# Fitting an antibody to a mixed polar and hydrophobic surface

The site on this target, a histidine-containing protein, posed a problem of mixed chemistry. Its helices and a neighbouring loop placed leucines and isoleucines beside an asparagine and several charged side chains. Covering hydrophobic groups is generally favourable, but covering polar ones costs them their hydrogen bonds to water, and a binder here faced both at once. Every structure and binding outcome described here was computed, not measured.

Target sequence: MKCKVKLNTINDAGLFVAKCGEYKDVDIDYVYSRYTIDAKSIMGILSTSLDKECVVNFLSDDEKLCNQFKEDIRLWIVEE

Starting antibody Fv: VH: EVTLKESGPALVKPTQTLTLTCTFSGFSMTELDVQVGWIRQPPGKALEWLANILFNDEIYYNPSLKNRLTISKDTSKNQVVLTMTNMDPVDTATYYCARLLYFQFAVWGQGTMVTVSS VL: DIQMTQSPSSLSASVGDRVTITCLASEDIRYHLAWYQQKPGKAPKLLIYAAGDLQSGVPSRFSGSGSGTDYTLTISSLQPEDFATYYCQQMYGYPYTFGGGTKVEIK

Predicted complex (target, then binder):
């Protein structure tokens, strides 16, 4: 499952990483330009330019988990 | 164990300057994303946010009070200090400090009551 | 400044009632809303952050919902310890404004 996100501040990045960490059995990619970063790595996320649209890949086919994840990250989802 | 405690005078005369100290333990102002804020509450009235100071030295004030407030921190002492000038009886309130992390004011001091009276 | 309009200002309810409290923001705050409970003489206690995320140790009878400008705190079955004043706070933009409070009293 893919969605666009925008993390505006370091505080947003911190909470986002914490939310991703709740999904121990799911790999989550944070994609900025050509770079794929572990969404569970605060240092990886902070090495990018915040306040930019990125794509998050939640690597699961479980519809219930995907819907739960979208709800958990609702603060940062960029619509359309 | 994260704790915060407010200290300062219980009674201030009109026009005087109030200085409040928040002493905390269990965290450091050098930790990423940490903020300490001040919130006040007049007796029987709503909560009012006053100021935040951030781990990276950014400072934000309530614009309605911006010329009266100064916030600073001493990271080595685990203290944040709020100064408020030209006190008036309408400033009578309980003053709280609290830690903000991840959009959560989850840990508050007990509060200190400050009365402004001649 | 983002203004927070909280309603009702007070309500009377019985143990076991479903209680609903609303906050309206003057502009879209994108789920950046917290709910607090405050008892007399005590500091506020965080119940919910990010509009719907329950703080650790808070009973599951508390829930938050809403989006955009309209947010709601619900207590599904009011307990004796829930008689208190409730506040919302937005943290989308400075100043981090509170709602006016809702006093929940015993009927």
């Amino acid at each position: 499952m893919k969605c666009k996100v925008k993390l505006n501040t370091i505080n947003d990045a911190g909470l986002f990483v914490a939310k991703c960490g709740e999904y121990k059995d799911v790999d989550i990619d944070y994609v900025y330009s050509r770079y794929t970063i572990d969404a569970k790595s605060i240092m990886g996320i902070l090495s990018t330019s915040l306040d930019k649209e990125c794509v998050v890949n939640f690597l699961s086919d479980d519809e219930k988990l995907c819907n739960q994840f979208k709800e958990d990250i609702r603060l940062w989802i960029v619509e359309e | 164990e994260v704790t915060l405690k407010e200290s300062g005078p219980a009674l201030v005369k009109p026009t005087q300057t109030l200085t409040l100290t928040c002493t905390f333990s269990g965290f450091s102002m050098t930790e990423l994303d940490v903020q300490v804020g001040w919130i006040r509450q007049p007796p029987g009235k709503a909560l009012e946010w006053l100021a935040n100071i951030l781990f990276n030295d950014e400072i934000y004030y309530n614009p309605s009070l911006k010329n009266r407030l100064t916030i600073s921190k001493d990271t080595s002492k685990n203290q944040v200090v709020l100064t408020m000038t030209n006190m008036d009886p309408v400033d009578t309130a309980t003053y709280y400090c609290a830690r903000l992390l991840y959009f959560q004011f989850a840990v508050w001091g007990q509060g200190t009551m400050v009365t402004v009276s001649s | 400044d983002i203004q927070m309009t909280q309603s009702p200002s007070s309500l009377s309810a019985s143990v076991g009632d479903r209680v609903t409290i609303t906050c309206l923001a003057s502009e879209d705050i994108r789920y950046h809303l917290a709910w607090y409970q405050q008892k007399p003489g005590k500091a506020p206690k965080l119940l919910i952050y990010a509009a719907g995320d329950l703080q650790s140790g808070v009973p599951s009878r508390f829930s938050g919902s809403g989006s955009g400008t309209d947010y709601t705190l619900t207590i599904s079955s009011l307990q004796p310890e829930d008689f208190a004043t409730y506040y919302c706070q937005q943290m989308y933009g400075y100043p981090y404004t509170f709602g006016g409070g809702t006093k929940v009293e015993i009927k």

Antibody residues are marked HC (heavy chain) or LC (light chain), and unmarked residues belong to the target. Numbering is sequential along each chain. Each step tested a substitution in the working design, meaning the best design up to that point.

## HC CDR3 and LC CDR1

The first step, HC Y102F, removed the hydroxyl from a tyrosine that lay against the target's helical Gly14 and Leu15 and hydrogen-bonded through its backbone to Asn11. The variant's predicted grip on the target loosened, and tyrosine stayed. No reliable pose emerged, so a role for the hydroxyl could only be inferred.

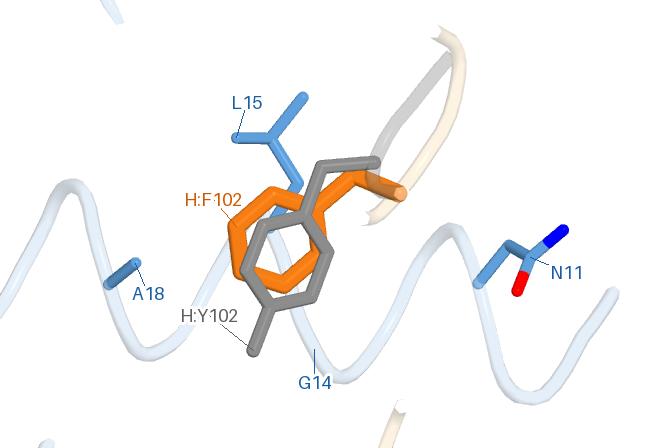
HC Y102F beside target Asn11, Gly14, Leu15 and Ala18, with the old side chain gray, the new one orange and target residues blue. The close-ups each come from a single predicted structure, whose polar contacts are dashed; the text follows the consensus of the predictions, so the two can differ.

LC Y31N put a small amide in place of a CDR1 ring that rested on Arg74 and Leu75 in the target's loop. Set against the working design, the variant was predicted to bind more weakly and was dropped. Its placement was uncertain, but asparagine may have been too short to cover those residues.

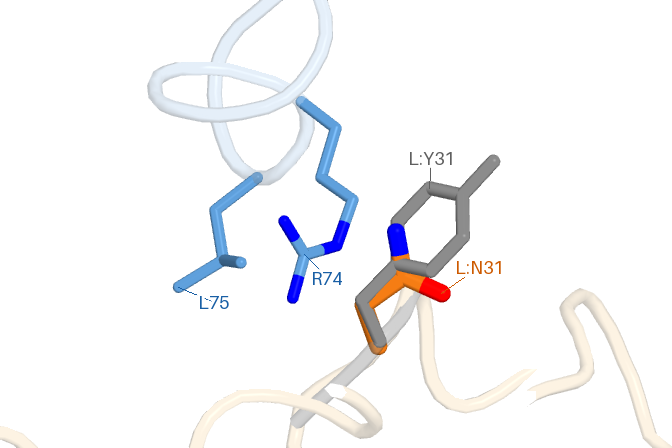
LC Y31N, laid onto the earlier design's pose, with target Arg74 and Leu75.

HC Y102V exchanged the ring over Gly14 and Leu15 for a short, branched side chain. The prediction: a worse binder, leaving the starting design in place. The complex could not be modelled with confidence, though the result suggested that hydrophobic character alone was insufficient here.

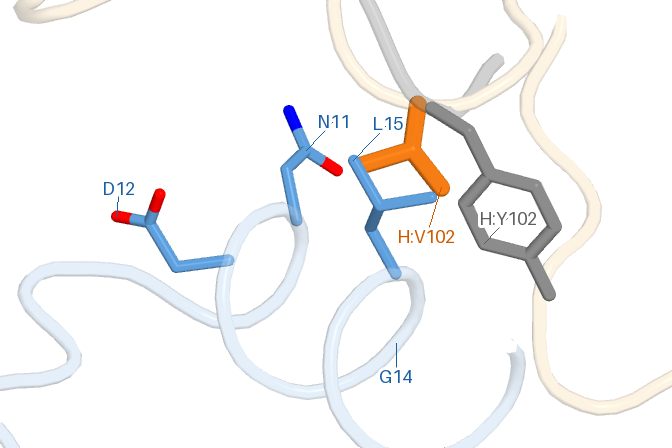
HC Y102V with target Asn11, Asp12, Gly14 and Leu15.

HC Q104Y changed a CDR3 glutamine that had no consistent contact with the target. The modelled grip tightened, and this variant became the working design. The tyrosine made no consistent contact either. Elsewhere, however, HC Gln35 gained a hydrogen bond to Asn11 and LC His32 gained one to Asp12, while HC Asp33 lost its packing against Ile10. The effect was probably indirect, through a change in how the binding loops sat.

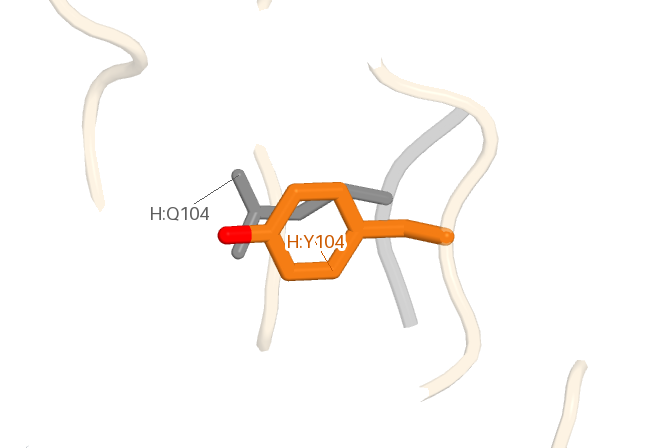
HC Q104Y, with no target residue near enough to be drawn.

HC Y102H placed a smaller, more polar ring where tyrosine still covered Gly14 and Leu15. Compared with the new working design, the variant was predicted to bind far more weakly and was discarded. There was no dependable pose to inspect, but imidazole plausibly made a poor cover for this nonpolar stretch of helix.

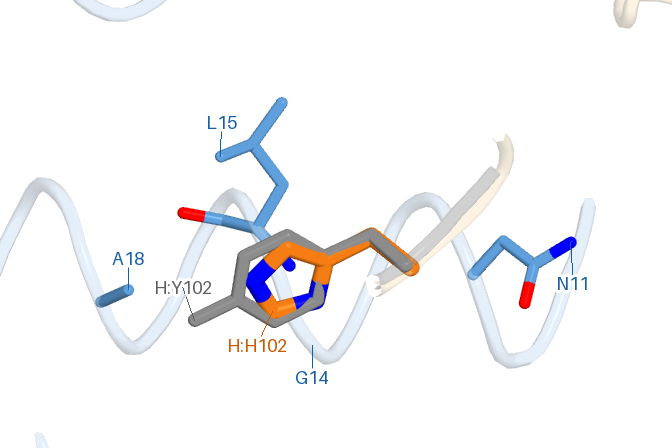
HC Y102H with target Asn11, Gly14, Leu15 and Ala18.

## The charged patch and the isoleucine patch

LC D53F replaced a CDR2 aspartate that formed salt bridges with the target's Lys19 and Arg74. The computed result: a worse binder, so aspartate stayed. Phenylalanine lay against Lys19 and Asp72, LC Arg30 gained a hydrogen bond to the Leu75 backbone, and HC Phe103 lost contact with Asp12. The new interactions apparently could not repay the loss of charge pairing.

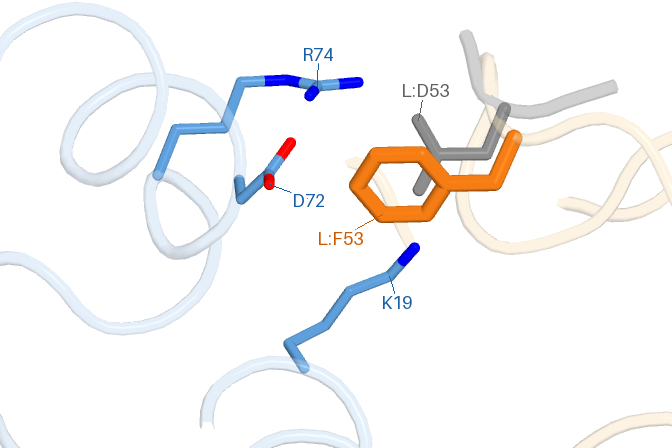
LC D53F with target Lys19, Asp72 and Arg74.

HC D33L replaced another aspartate, this one in CDR1 and only grazing Gly14 and Ile42. The predicted grip tightened greatly, and the substitution joined HC Q104Y in the working design. Leucine settled against Ile10 and Ile42, probably supplying hydrophobic contact where a carboxylate had been costly to strip of water. The two aspartates made an instructive pair: one had positive partners, whereas the other faced a nonpolar surface.

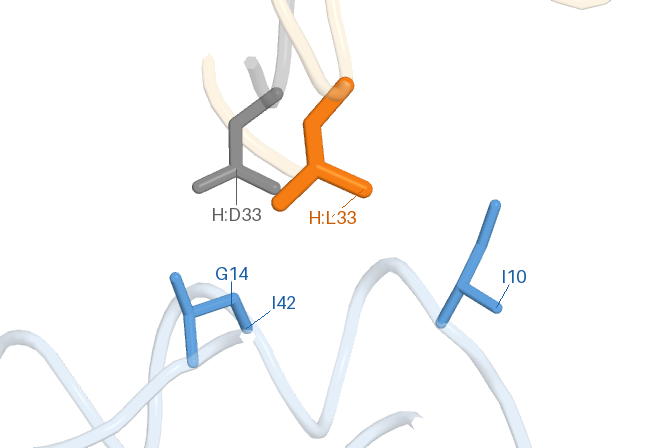
HC D33L with target Ile10, Gly14 and Ile42.

## LC CDR1 along the target's loop

LC R30I removed an arginine that hydrogen-bonded to the backbone of Ile77. Variant and working design were predicted to bind about equally, and arginine was retained. Isoleucine leaned on Leu75 instead, so a hydrophobic contact may have roughly compensated for the missing hydrogen bond.

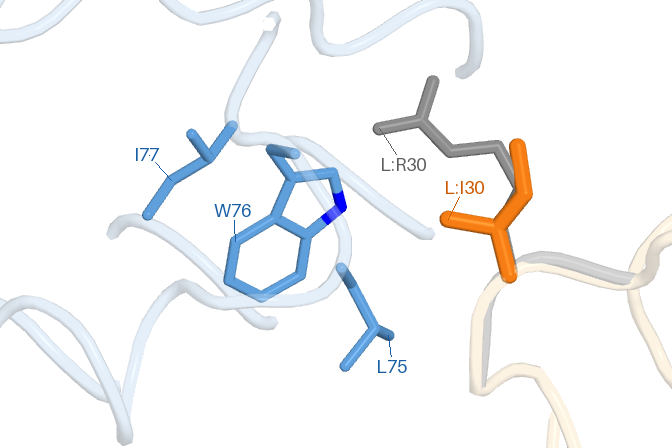
LC R30I with target Leu75, Trp76 and Ile77.

LC Y31W enlarged the aromatic side chain lying on Arg74 and Leu75. The prediction: a far worse binder, which was not kept. Tryptophan touched the same residues, so the contacts did not explain the loss. Together with the asparagine result, this suggested a need for tyrosine's particular size and shape.

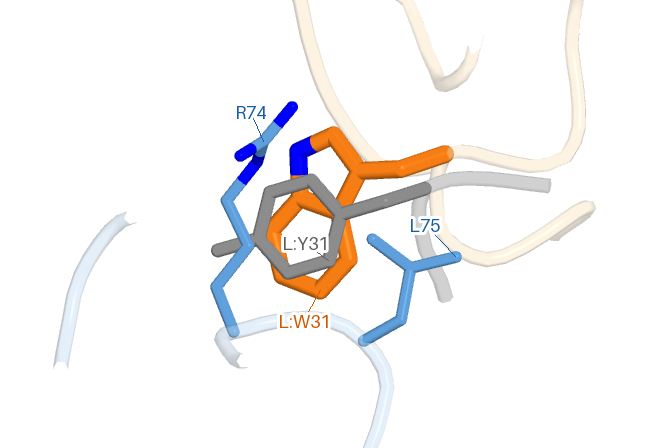
LC Y31W with target Arg74 and Leu75.

## Around target Asn11 and Asp12

LC Y96Q put a flexible amide in place of a CDR3 tyrosine that only brushed Asn11. The computed grip loosened sharply, and tyrosine stayed. No trustworthy pose was obtained, and so faint a contact hardly accounted for the result. The ring may have supported neighbouring loops, as residues in this region often do where the two chains meet.

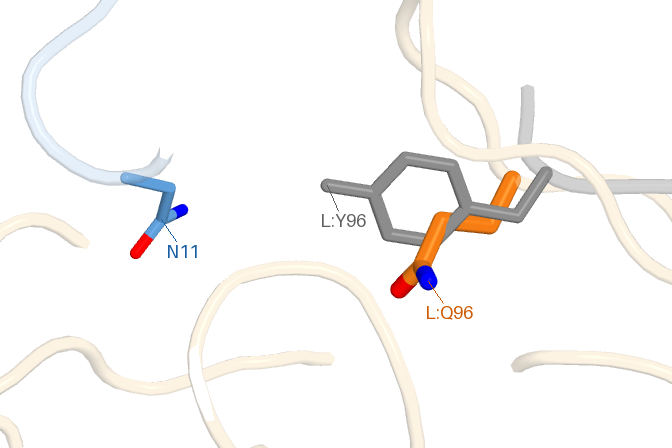
LC Y96Q with target Asn11.

HC F103G removed a CDR3 side chain that packed against Asn11, Asp12 and Leu15. Relative to the working design, the variant was predicted to bind more tightly, and it was carried forward. The glycine backbone hydrogen-bonded to Asn11, which also gained packing from LC Met91 and a hydrogen bond from LC Tyr96. The phenyl ring, despite its contacts, had probably kept this asparagine from settling among better partners.

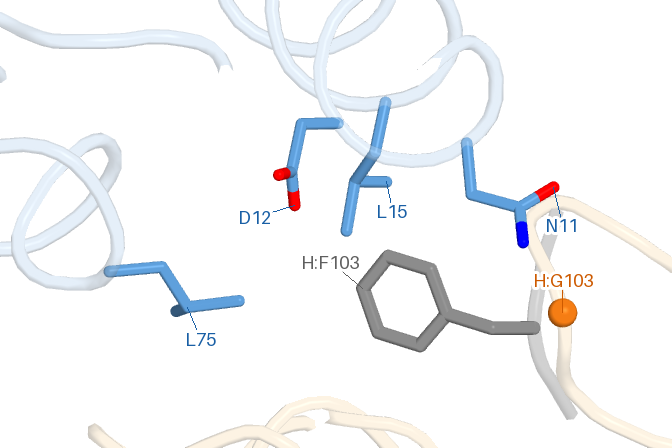
HC F103G with target Asn11, Asp12, Leu15 and Leu75.

LC H32Y enlarged a CDR1 residue that hydrogen-bonded to Asp12 and rested against Leu75. The modelled outcome: a worse binder, so histidine remained. Tyrosine preserved these interactions and added packing against Asp12, but LC Tyr96 lost its hydrogen bond to Asn11 and HC Leu32 lost contact with Met43. The longer side chain may have nudged the target away from its other partners.

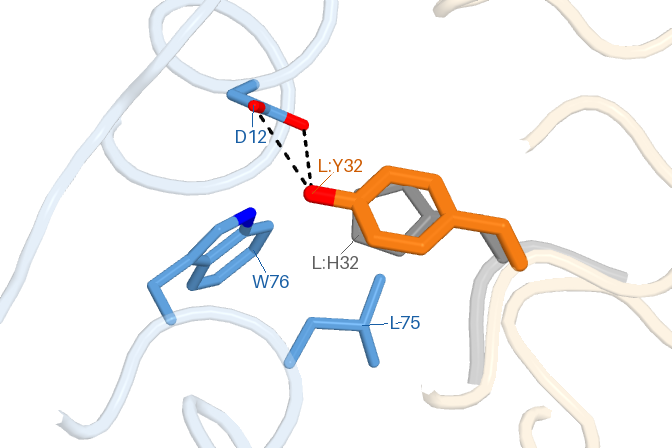
LC H32Y with target Asp12, Leu75 and Trp76.

LC H32M offered Asp12 and Leu75 a flexible, nonpolar side chain in place of the same histidine. Against the working design, this variant was expected to bind far more weakly and was set aside. Methionine still touched Leu75 but made no hydrogen bond to Asp12. Depriving that carboxylate of its partner would explain why methionine fared worse than tyrosine.

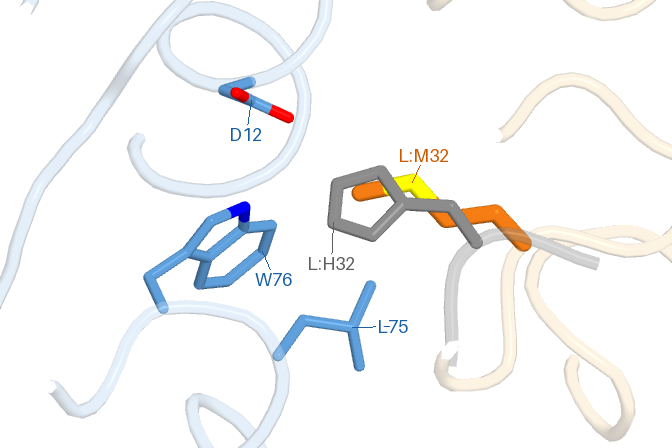
LC H32M with target Asp12, Leu75 and Trp76.

## HC CDR3 against the helix

HC G103Y put a ring back at the position whose backbone now bonded to Asn11. The prediction: a far worse binder, and glycine stayed. Tyrosine contacted Asn11, Leu15 and Leu75, but the backbone hydrogen bond disappeared, as did the packing of LC Met91 against Asn11. Like phenylalanine, it seemed to occupy room that the target's asparagine needed.

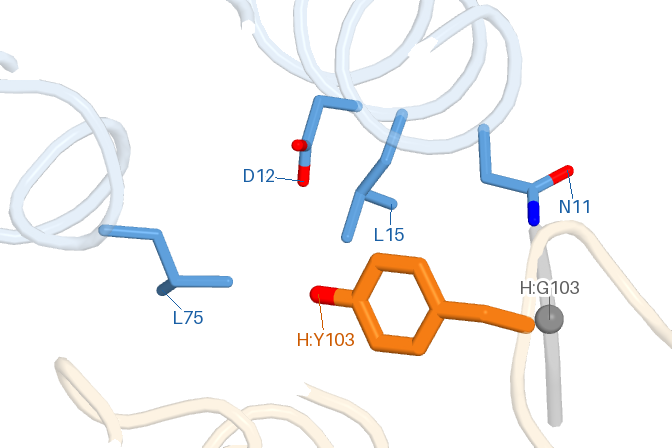
HC G103Y with target Asn11, Asp12, Leu15 and Leu75.

HC Y102V was tried again, in a design where the tyrosine reached Ala18 as well as Gly14 and Leu15. The predicted grip loosened greatly, and the variant was dropped. Valine touched Gly14 and Leu15 but missed Ala18, while Asn11 lost its hydrogen bond with HC Gly103 and its contact with LC Met91. Tyrosine therefore probably helped to position the adjacent backbone as well as covering the helix.

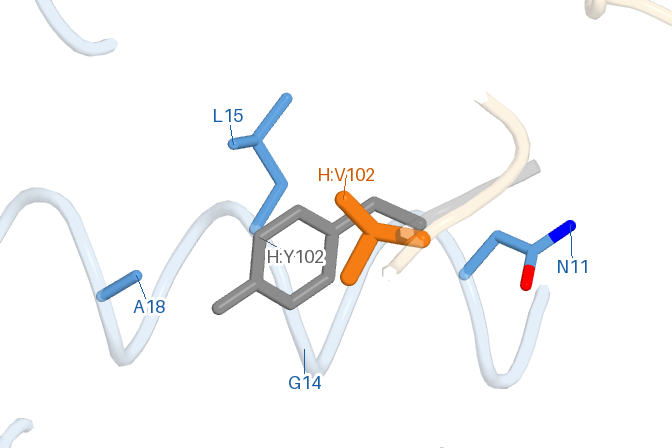
HC Y102V with target Asn11, Gly14, Leu15 and Ala18.

HC G103R introduced a long, positive side chain at the glycine bonded to Asn11. Beside the working design, the variant was computed to bind far more weakly and was not adopted. Its binding geometry remained unresolved. Although Asp12 offered an opposite charge nearby, crowding seemed the likeliest explanation, consistent with the aromatic residues tried here.

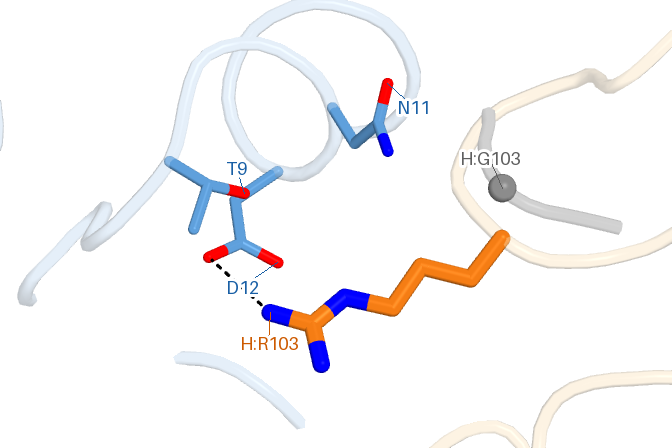
HC G103R with target Thr9, Asn11 and Asp12.

HC Y102H was also revisited, replacing the tyrosine that now spanned Gly14, Leu15 and Ala18. The computed result: a far worse binder, leaving the working design unchanged. Once more, no pose was convincing. A large loss in two backgrounds suggested that histidine suited the position itself poorly.

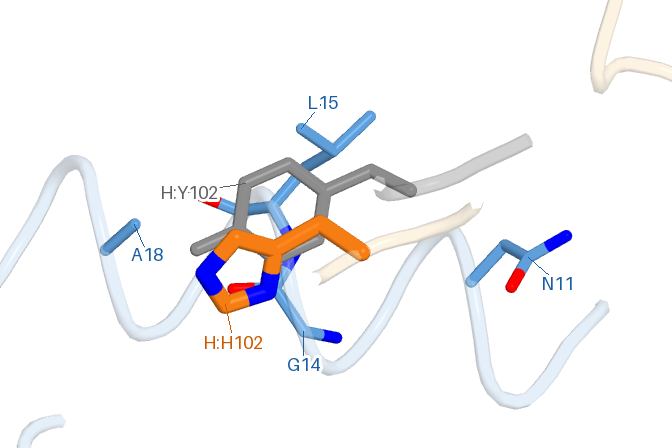
HC Y102H with target Asn11, Gly14, Leu15 and Ala18.

## HC CDR2 beside target Ile10

HC L54W placed a large indole where leucine made only glancing contact with Ile10. Compared with the working design, the variant was predicted to bind more weakly, and leucine stayed. Tryptophan packed against Ile10 and Asn11, but HC Phe55 lost Ile10 and HC Leu32 lost Met43. The indole apparently made its contacts at the expense of existing ones.

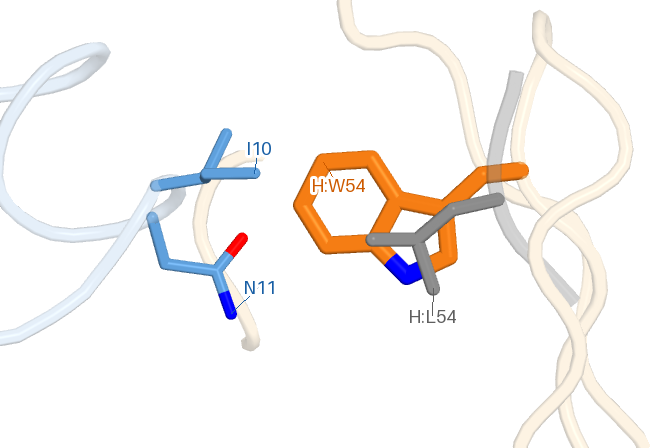
HC L54W with target Ile10 and Asn11.

## The whole interface and what the target wanted

The best design overall carried HC D33L + HC F103G + HC Q104Y, with the light chain unchanged. It was predicted to bind far better than the starting antibody, and its interface was modelled with confidence.

Its sequence: VH: EVTLKESGPALVKPTQTLTLTCTFSGFSMTELLVQVGWIRQPPGKALEWLANILFNDEIYYNPSLKNRLTISKDTSKNQVVLTMTNMDPVDTATYYCARLLYGYFAVWGQGTMVTVSS VL: DIQMTQSPSSLSASVGDRVTITCLASEDIRYHLAWYQQKPGKAPKLLIYAAGDLQSGVPSRFSGSGSGTDYTLTISSLQPEDFATYYCQQMYGYPYTFGGGTKVEIK

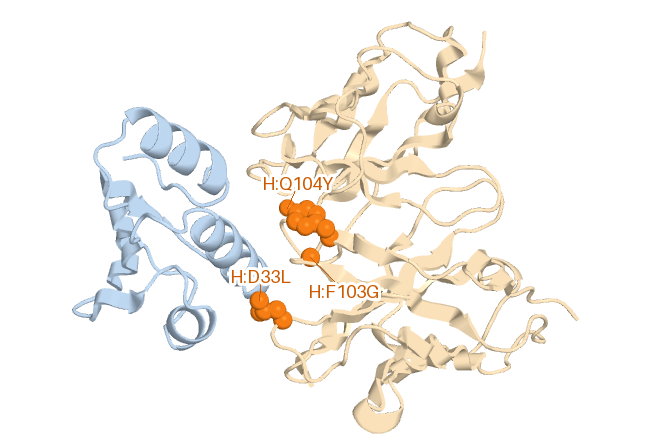
The whole final complex, with the target pale blue, the binder pale orange and the side chains that differ from the start as orange spheres.

At the polar part of the site, the predictions favoured space and hydrogen-bonding partners. Glycine at HC 103 bonded to target Asn11 through its backbone, with HC Gln35 and LC Tyr96 adding hydrogen bonds and LC Met91 packing alongside. Target Asp12 was best served by histidine at LC 32. Tyrosine was preferred to glutamine at HC 104, apparently as indirect support.

On the nonpolar surfaces, they favoured leucine at HC 33, which joined HC Leu32 and HC Phe55 over the patch of Ile10, Ile42 and Met43. Tyrosine outranked every alternative tried at HC 102, across Gly14, Leu15 and Ala18, and at LC 31, against Arg74 and Leu75. The positive Lys19 and Arg74 were better matched by aspartate at LC 53, while LC 30 accepted either arginine or isoleucine.

The predictions argued against bulk at HC 103, tryptophan at LC 31 or HC 54, glutamine at LC 96, a carboxylate facing the isoleucines, and nonpolar replacements for the partners of charged target residues. They favoured judging each side chain by its effect on the whole interface, since contacts gained locally often came with losses elsewhere.